# Nanobody variants against a bacterial plasmid stabilization protein

The target was a plasmid stabilization protein from bacteria.

Target sequence: MSRPCRFAPPAENDLEDIALFIAADSPRRALSFVAELRAHCARIVDQPEAYPLREEYGAGIRITVHGRYLIFHAIRDDALVIERILHGARHLDWVRL

Starting nanobody (VHH), numbered sequentially along the chain: ELQLVESGGGLVQAGGSLTVSCAASGRGFSTAFLGWSRQAPGKERELVAGISSVLRTNYADTVKGRFTISRDNAKNTLYLQMNSLKPEDTAMYYCAAVVRLPDGTLEFYWGQGTQVTVSG

Folding the sequences together gives this model.
């Protein structure tokens, strides 16, 4: 039985921001890309500790890469929480969770 | 559900200022992610500014410091204040919204655009 996976409110906002960014060129691609991101996050649940700790971004934070985006996640109260989803080149220097 | 209508475009001299507005009707405005995109002739459409339902903003590097996005949920209106305008800001400006449905899917809404022309 897999543990729960949820998106923190900032991560939900990140998904919507990413979708709007892509939809400027292709609404269809924006929808498919969000689905890809959600599917990737669901796979993290299977082995969340397979990803290295990156605690410079916050206690318990791990990072998974999806294309040019970084998925910030952690185990919180036995759930996988997706904390943020950010474009790696544009946000990395100022991210604090 | 959401219908978006832009207004406020026009001709302005370089260095000038202009505010474009987007009036929304229907449901979902107050919880939507909103943005402005633009398309100049012969160029790809680009997102210029975005604003979340909790007022987090993002800007393209080309407009950062000159443009300000804001929203008024009581009036269902999105704004873009454009200062220090340059000829390269000349474009059709489109209002956009992303609405999250209860099942988690996203719907996109676009206006027909308003032309901004910067001379000089």
């Amino acid at each position: 039985m897999s543990r729960p996976c949820r998106f923190a409110p900032p991560a939900e906002n990140d998904l919507e921001d990413i979708a709007l960014f892509i939809a400027a060129d292709s609404p269809r691609r924006a929808l498919s890309f969000v689905a890809e991101l959600r599917a990737h996050c669901a796979r993290i649940v299977d082995q969340p500790e397979a990803y290295p700790l990156r605690e410079e971004y916050g206690a318990g934070i791990r990072i998974t890469v999806h294309g040019r985006y970084l998925i910030f996640h952690a185990i919180r109260d036995d759930a996988l929480v997706i904390e943020r989803i950010l474009h790696g080149a544009r946000h990395l220097d100022w991210v604090r969770l | 559900e959401l219908q978006l209508v832009e207004s406020g475009g026009g001709l302005v001299q370089a260095g000038g200022s202009l505010t474009v507005s987007c009036a929304a009707s229907g449901r979902g405005f107050s919880t939507a992610f909103l943005g402005w995109s633009r398309q100049a002739p012969g160029k790809e459409r680009e997102l210029v500014a975005g604003i979340s339902s909790v007022l987090r903003t993002n800007y393209a590097d080309t407009v950062k410091g000159r443009f300000t996005i804001s929203r008024d949920n009581a009036k269902n209106t999105l704004y873009l204040q454009m200062n220090s305008l340059k000829p390269e800001d000349t474009a059709m400006y489109y209002c956009a919204a992303v609405v999250r449905l209860p099942d988690g899917t996203l719907e996109f809404y676009w206006g027909q655009g308003t032309q901004v022309t910067v001379s000089g």

Binding was never measured, and every structure and outcome described here is a computed prediction.

## Round 1: G35M

The CDR1 substitution G35M was disfavored by the calculation, leaving the starting design as the incumbent. Gly35 had only grazed the target's Leu20, and with methionine there the nanobody could not be placed reliably. A long side chain may simply have lacked room.

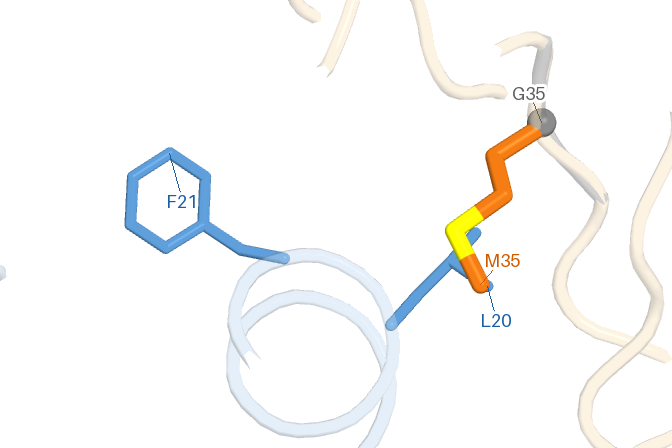
G35M laid onto the earlier pose, with the old residue in gray, the new side chain in orange and target residues Leu20 and Phe21 in blue. Only one of the repeated predictions is pictured each time, with dashes for its possible hydrogen bonds; the description keeps to bonds found in a majority of the models.

## Round 2: V54Y

V54Y, in CDR2, was predicted to be helpful and was carried forward. Valine had scarcely reached the target's Asn13, whereas tyrosine rested against it. The longer aromatic side chain probably closed a gap beside the target's helix.

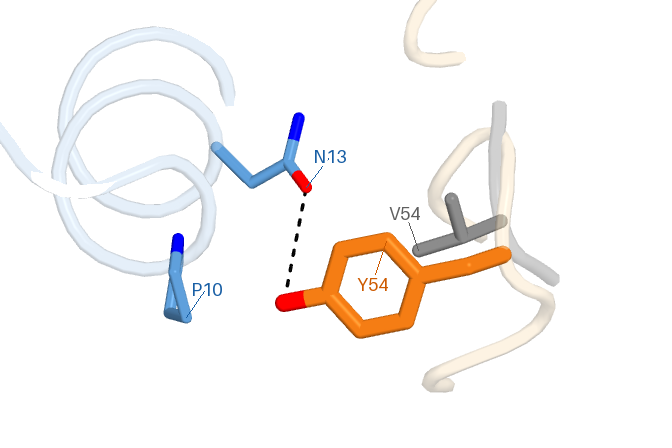
V54Y beside target residues Pro10 and Asn13.

## Round 3: F108I

In CDR3, F108I scored about level with the incumbent and was not kept. Phe108 had covered the target's Ala19, Leu20, Ala23, Pro27, Ala30 and Leu31, of which isoleucine retained only Leu31. New packing elsewhere may have compensated, as the binder's Tyr54 met target Pro9 and its Leu106 met target Glu16.

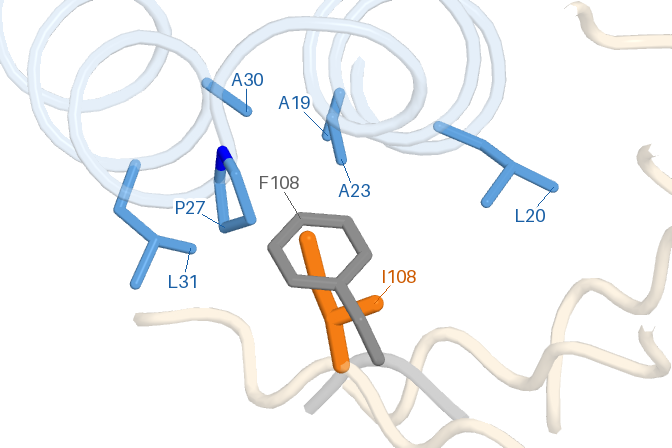
F108I with target residues Ala19, Leu20, Ala23, Pro27, Ala30 and Leu31.

## Round 4: F33T

The calculation favored F33T in CDR1, and this variant became the incumbent. Phenylalanine had lain against the target's Glu16, Asp17 and Leu20. Threonine still packed against Glu16 and formed hydrogen bonds to both it and target Asn13, suggesting that a small hydroxyl-bearing side chain suited this acidic stretch better than a nonpolar ring. The gain came despite losses elsewhere, including the hydrogen bond from the binder's Asn58 to target Asp17.

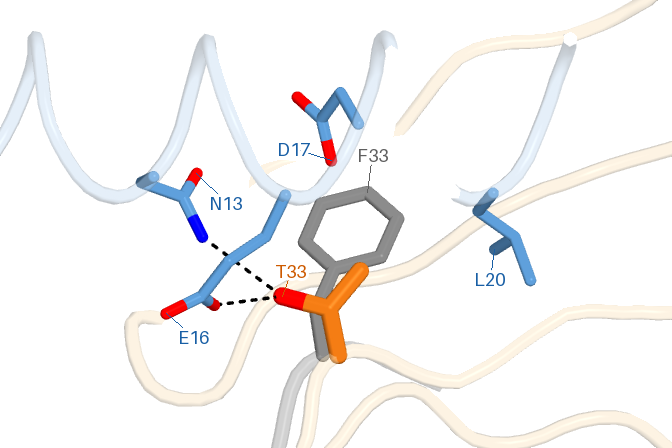
F33T facing target residues Asn13, Glu16, Asp17 and Leu20.

## Round 5: F108D

F108D scored far below the incumbent and was dropped. The ring had occupied a nonpolar patch formed by the target's Ala19, Ala23, Pro27, Ala30 and Leu31, and the aspartate variant gave no dependable model of the complex. Since isoleucine had been tolerated, the likely problem was the cost of burying a charge there.

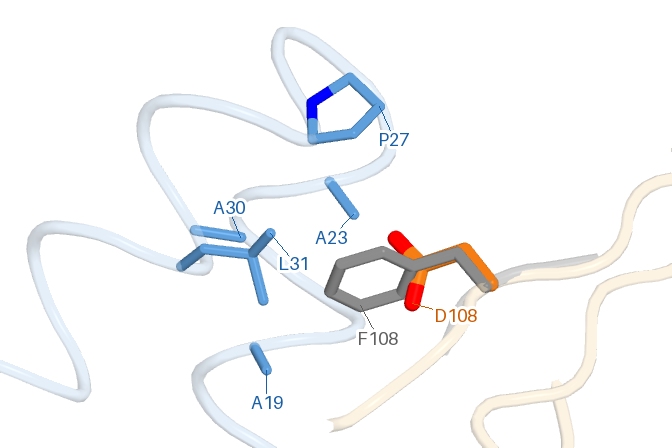
F108D laid onto the earlier pose, near target residues Ala19, Ala23, Pro27, Ala30 and Leu31.

## Round 6: N58I

The CDR2 substitution N58I was predicted to be harmful and was set aside. Asn58 had by then only brushed the target's Asp17, and isoleucine made no lasting contact. A polar group may be preferable beside that carboxylate, although so faint a contact explained little.

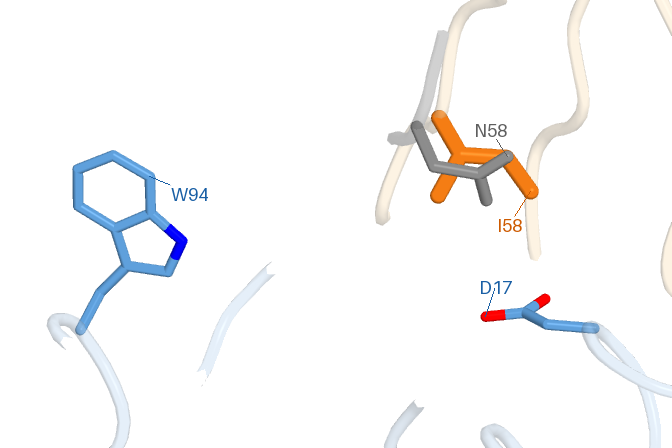
N58I with target residues Asp17 and Trp94.

## Round 7: S53K, Y54A, L106T and F108L

Together, S53K, Y54A, L106T and F108L were strongly disfavored, and the incumbent stood. In CDR2, Ser53 had skimmed target Asn13 and Tyr54 had leaned on target Pro9, but neither replacement held a contact. In CDR3, Thr106 only grazed target Leu31, Val34 and Arg38, where leucine had packed against Val34. Leu108 kept just Ala23 and Pro27 of the target's nonpolar patch.

The binder's Arg56 also lost a salt bridge to target Asp14, and its Arg100 came near the like charge of target Arg38. Thinner hydrophobic packing plausibly contributed, but no single substitution could be blamed.

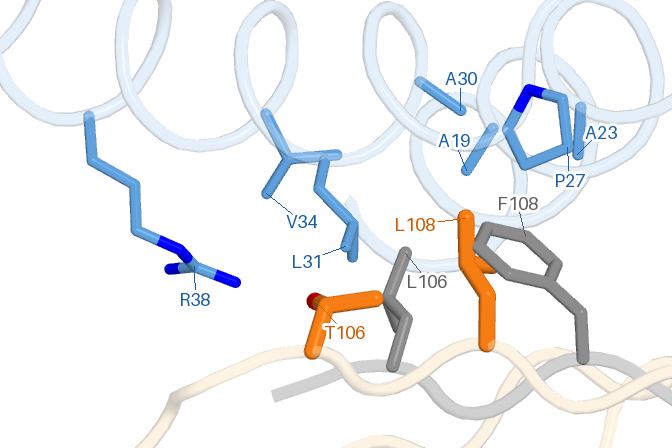
F108L and L106T among target residues including Ala23, Pro27, Leu31, Val34 and Arg38.

## Round 8: R100K

With R100K in CDR3, the design scored below the incumbent and was not retained. Arginine had packed against the target's Glu12 and formed a salt bridge with its Glu16. Lysine paired with Glu12 instead and sat near the target's positive Arg38, while the binder's Val98 lost touch with Glu16. Charge alone was apparently insufficient, perhaps because arginine's broad guanidinium group fitted these glutamates better.

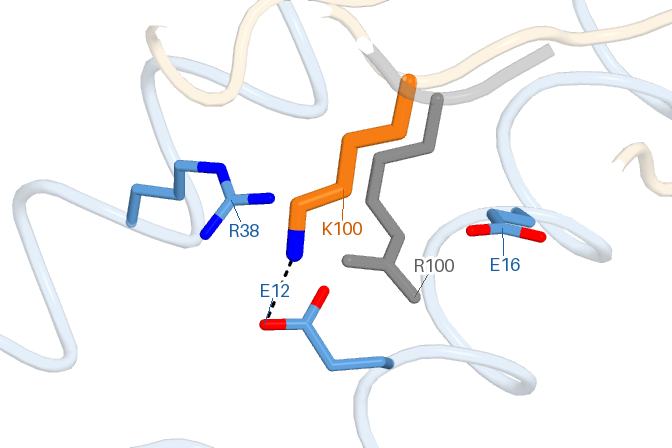
R100K with target residues Glu12, Glu16 and Arg38.

## Round 9: A96Y

A96Y, at the base of CDR3, was predicted to be harmless but no real improvement, so alanine stayed. Ala96 had hardly touched the target's Leu20. Tyrosine hydrogen-bonded to that residue's backbone and packed against target Leu20, Ala23 and Ala24, while the binder's Trp110 lost contact with target Pro27. The richer local contacts did not translate into a better outcome.

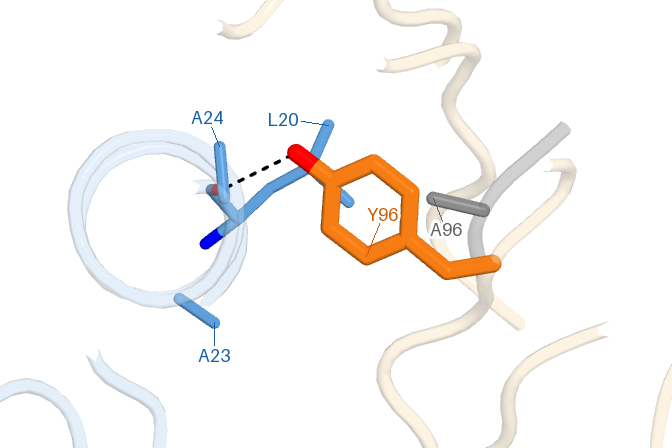
A96Y alongside target residues Leu20, Ala23 and Ala24.

## Round 10: L106W

The calculation strongly disfavored L106W, which was discarded. Leucine had rested on the target's Val34, and tryptophan extended over target Leu15, Glu16, Ala19 and Leu31 as well. That wider footprint did not explain the decline. The binder's Arg100 did end up near target Arg38, so the bulky ring may have disturbed the neighboring charges.

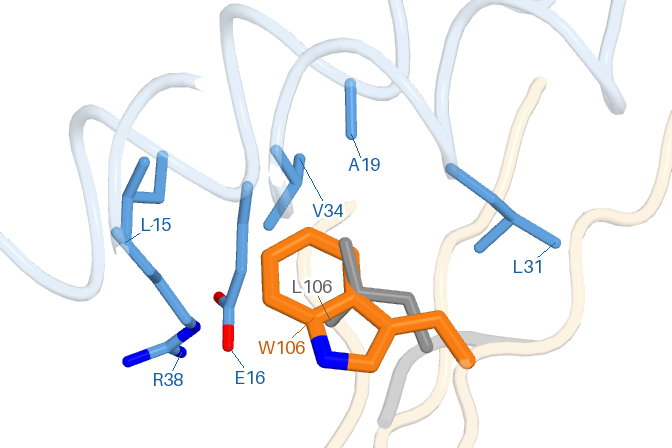
L106W with target residues Leu15, Glu16, Ala19, Leu31, Val34 and Arg38.

## Round 11: T33V

T33V was predicted to be harmful, and threonine remained. Valine packed against the target's Glu16 and Asp17 but could not make threonine's hydrogen bonds to target Asn13 and Glu16, although the binder's Ser53 picked one up with Asn13. Because valine and threonine are close in shape, the comparison pointed to the hydroxyl as the useful feature.

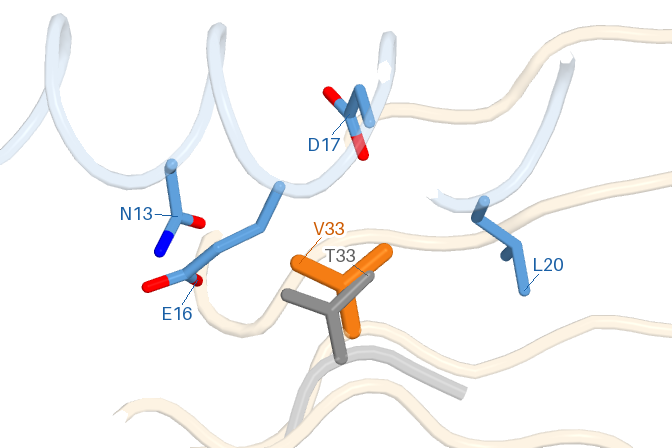
T33V facing target residues Asn13, Glu16, Asp17 and Leu20.

## Round 12: Y54V, R56D, E107S and F108I

The combination of Y54V, R56D, E107S and F108I scored above the incumbent and replaced it. Back at valine, position 54 gave up target Pro9 and only brushed target Asn13. Arg56 had hydrogen-bonded to the target's Asn13 and Pro10 backbone and formed salt bridges with its Asp14 and Asp17, but had also lain near its Arg84. Asp56 made no persistent contact, nor did either residue at binder position 107. Ile108 kept Ala23 and Leu31 of the target's nonpolar patch.

Elsewhere, the binder's Arg45 met target Ala24, its Leu106 met target Glu16, and its Gly104 backbone hydrogen-bonded to target Arg38. These gains and relief of the repulsion from Arg84 may have outweighed the losses, but the credit could not be assigned to any one substitution.

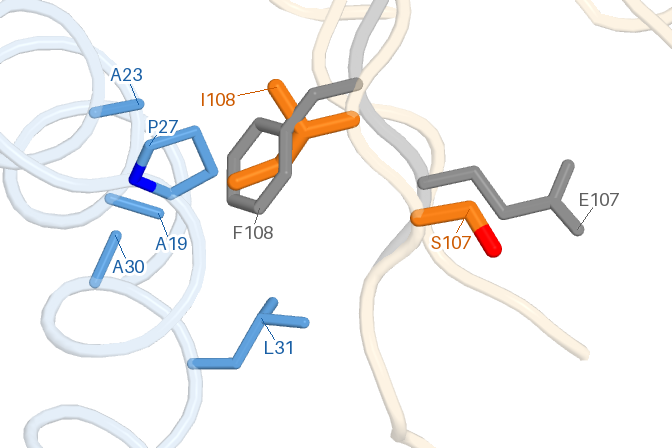
F108I and E107S with target residues Ala19, Ala23, Pro27, Ala30 and Leu31.

## Round 13: V54T

V54T made little difference to the calculation and was not adopted. Valine and threonine each made only glancing contact with the target's Asn13, so the added hydroxyl seemingly found no useful partner.

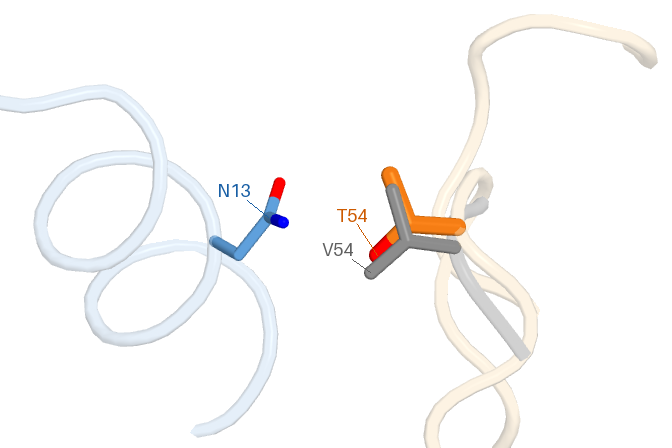
V54T beside target residue Asn13.

## Round 14: R100Y

R100Y was predicted to be very harmful, and arginine stayed. In the incumbent, Arg100 formed salt bridges with the target's Glu12 and Glu16. Tyrosine offered hydrogen bonds to target Glu12 and Arg38 and packing against Glu16, while the binder's Gly104 lost its bond to Arg38 and its Leu106 lost Glu16. Neutral contacts appeared to be a poor substitute for ion pairs.

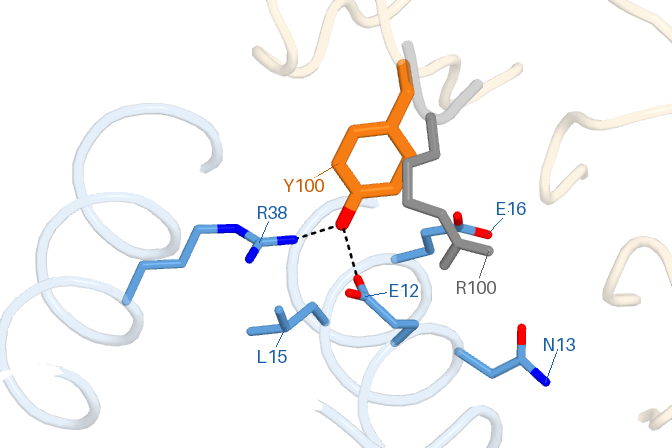
R100Y among target residues including Glu12, Glu16 and Arg38.

## Round 15: R100A

The R100A variant scored far below the incumbent and was dropped. Alanine lost the salt bridges to the target's Glu12 and Glu16 and only just reached the latter. With no other contacts changing, this was the clearest sign that the arginine side chain itself mattered.

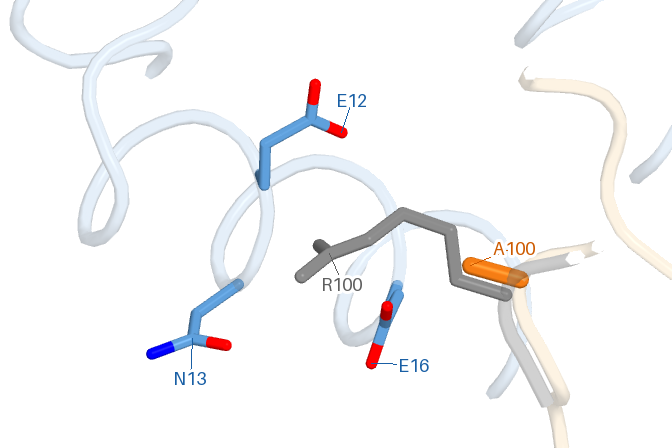
R100A with target residues Glu12, Asn13 and Glu16.

## Round 16: G104D

G104D, in CDR3, was neither favored nor disfavored, and glycine was kept. The hydrogen bond to the target's Arg38 came from the binder's backbone and survived the substitution. The new carboxylate lay near target Glu12, a like charge, at no evident net cost.

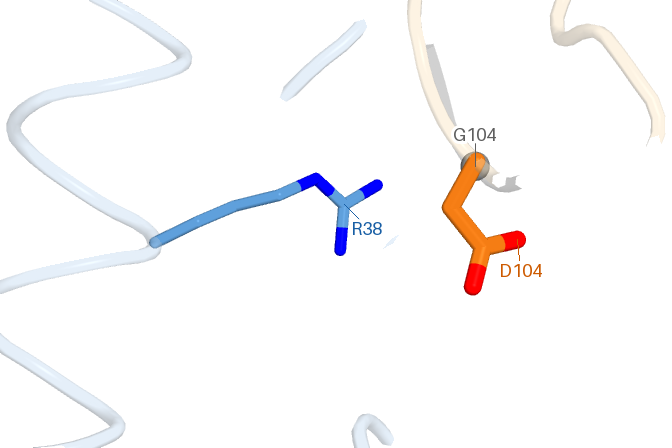
G104D beside target residue Arg38.

## Round 17: T33H

The calculation disfavored T33H, leaving the incumbent in place. Threonine had packed against the target's Glu16 and Leu20 and hydrogen-bonded to Glu16. Histidine kept that packing and added target Asp17, to which its hydrogen bond went instead. Taken with phenylalanine and valine, this suggested that the position needed a compact side chain able to bond to Glu16.

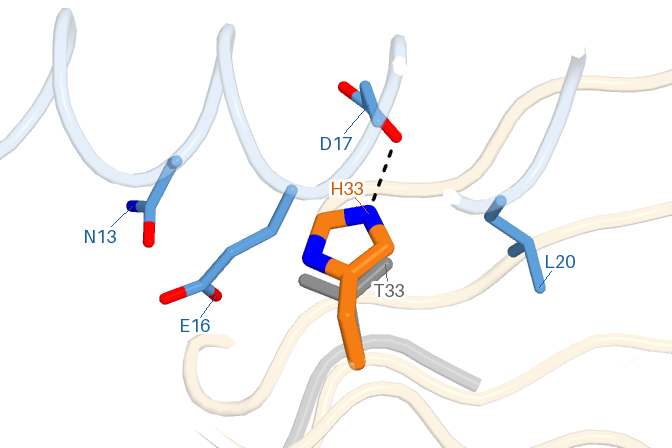
T33H facing target residues Asn13, Glu16, Asp17 and Leu20.

## Round 18: T31R, S53Q, V98K and R100E

As a set, T31R, S53Q, V98K and R100E were predicted to be severely harmful, and none was kept. No trustworthy pose emerged, so only the old contacts offered clues. The binder's Thr31 and Ser53 had lightly touched target Glu16 and Asn13, respectively, and its Val98 had packed against target Glu16, Ala19 and Leu20. Lysine would bring a charge into that largely nonpolar contact, and Glu100 would face the target glutamates that arginine had paired with. Either could have hurt, but their effects were not separated.

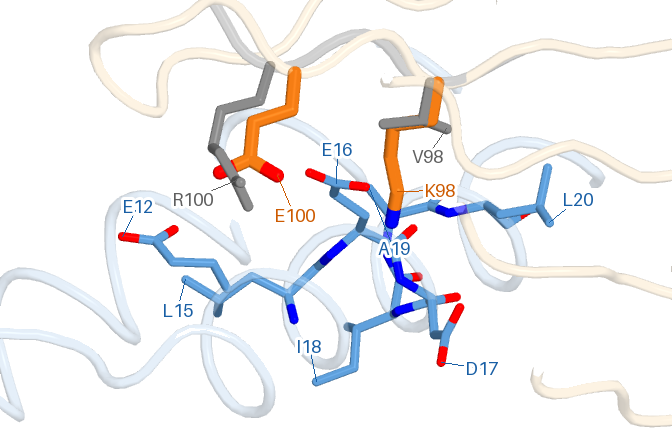
V98K and R100E laid onto the earlier pose, near target residues including Glu12, Glu16, Ala19 and Leu20.

## Round 19: A96W

A96W scored far below the incumbent and was rejected. Alanine had sat just within reach of the target's Leu20, and the tryptophan variant could not be positioned with any certainty. The space that had accepted tyrosine was perhaps too tight for the wider indole ring.

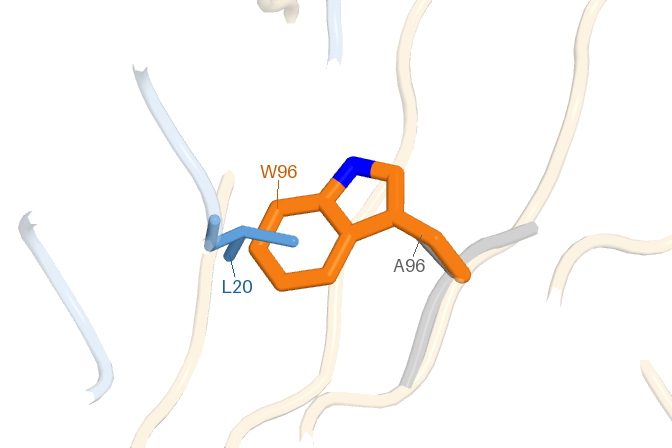
A96W laid onto the earlier pose, beside target residue Leu20.

## The final design

The incumbent from round 12 was the best design overall, differing from the start by F33T, R56D, E107S and F108I. It scored far above the starting nanobody, and its interface was predicted with moderate confidence.

Final sequence: ELQLVESGGGLVQAGGSLTVSCAASGRGFSTATLGWSRQAPGKERELVAGISSVLDTNYADTVKGRFTISRDNAKNTLYLQMNSLKPEDTAMYYCAAVVRLPDGTLSIYWGQGTQVTVSG

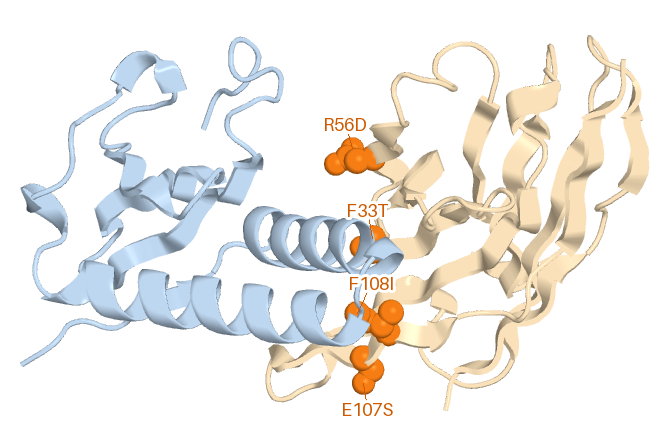
The whole final complex, with the target in pale blue, the binder in pale orange and the side chains that differ from the start as orange spheres.

## What the predictions favored against this target

On the acidic part of the target's helical surface, the predictions favored arginine at binder position 100, pairing with target Glu12 and Glu16, and threonine at position 33, hydrogen-bonding to Glu16. Every alternative tried at either position fared worse.

On the nonpolar part, they favored hydrophobic side chains of suitable size: phenylalanine or isoleucine at binder position 108, against target Ala23 and Leu31, and leucine at position 106, against target Val34. The binder's Val98 and framework residues Arg45, Leu47 and Trp110 completed the packing along target Ala19 to Ala24, although none was varied alone. Individual substitutions at binder positions 54 and 104 were tolerated.

The calculations argued against a charge on the nonpolar patch, as with Asp108, and against isoleucine in place of the binder's Asn58. They also disfavored bulk in the form of methionine at position 35 or tryptophan at 96 or 106. Matching charge, polarity and size was a better guide to predicted binding than enlarging the contact surface.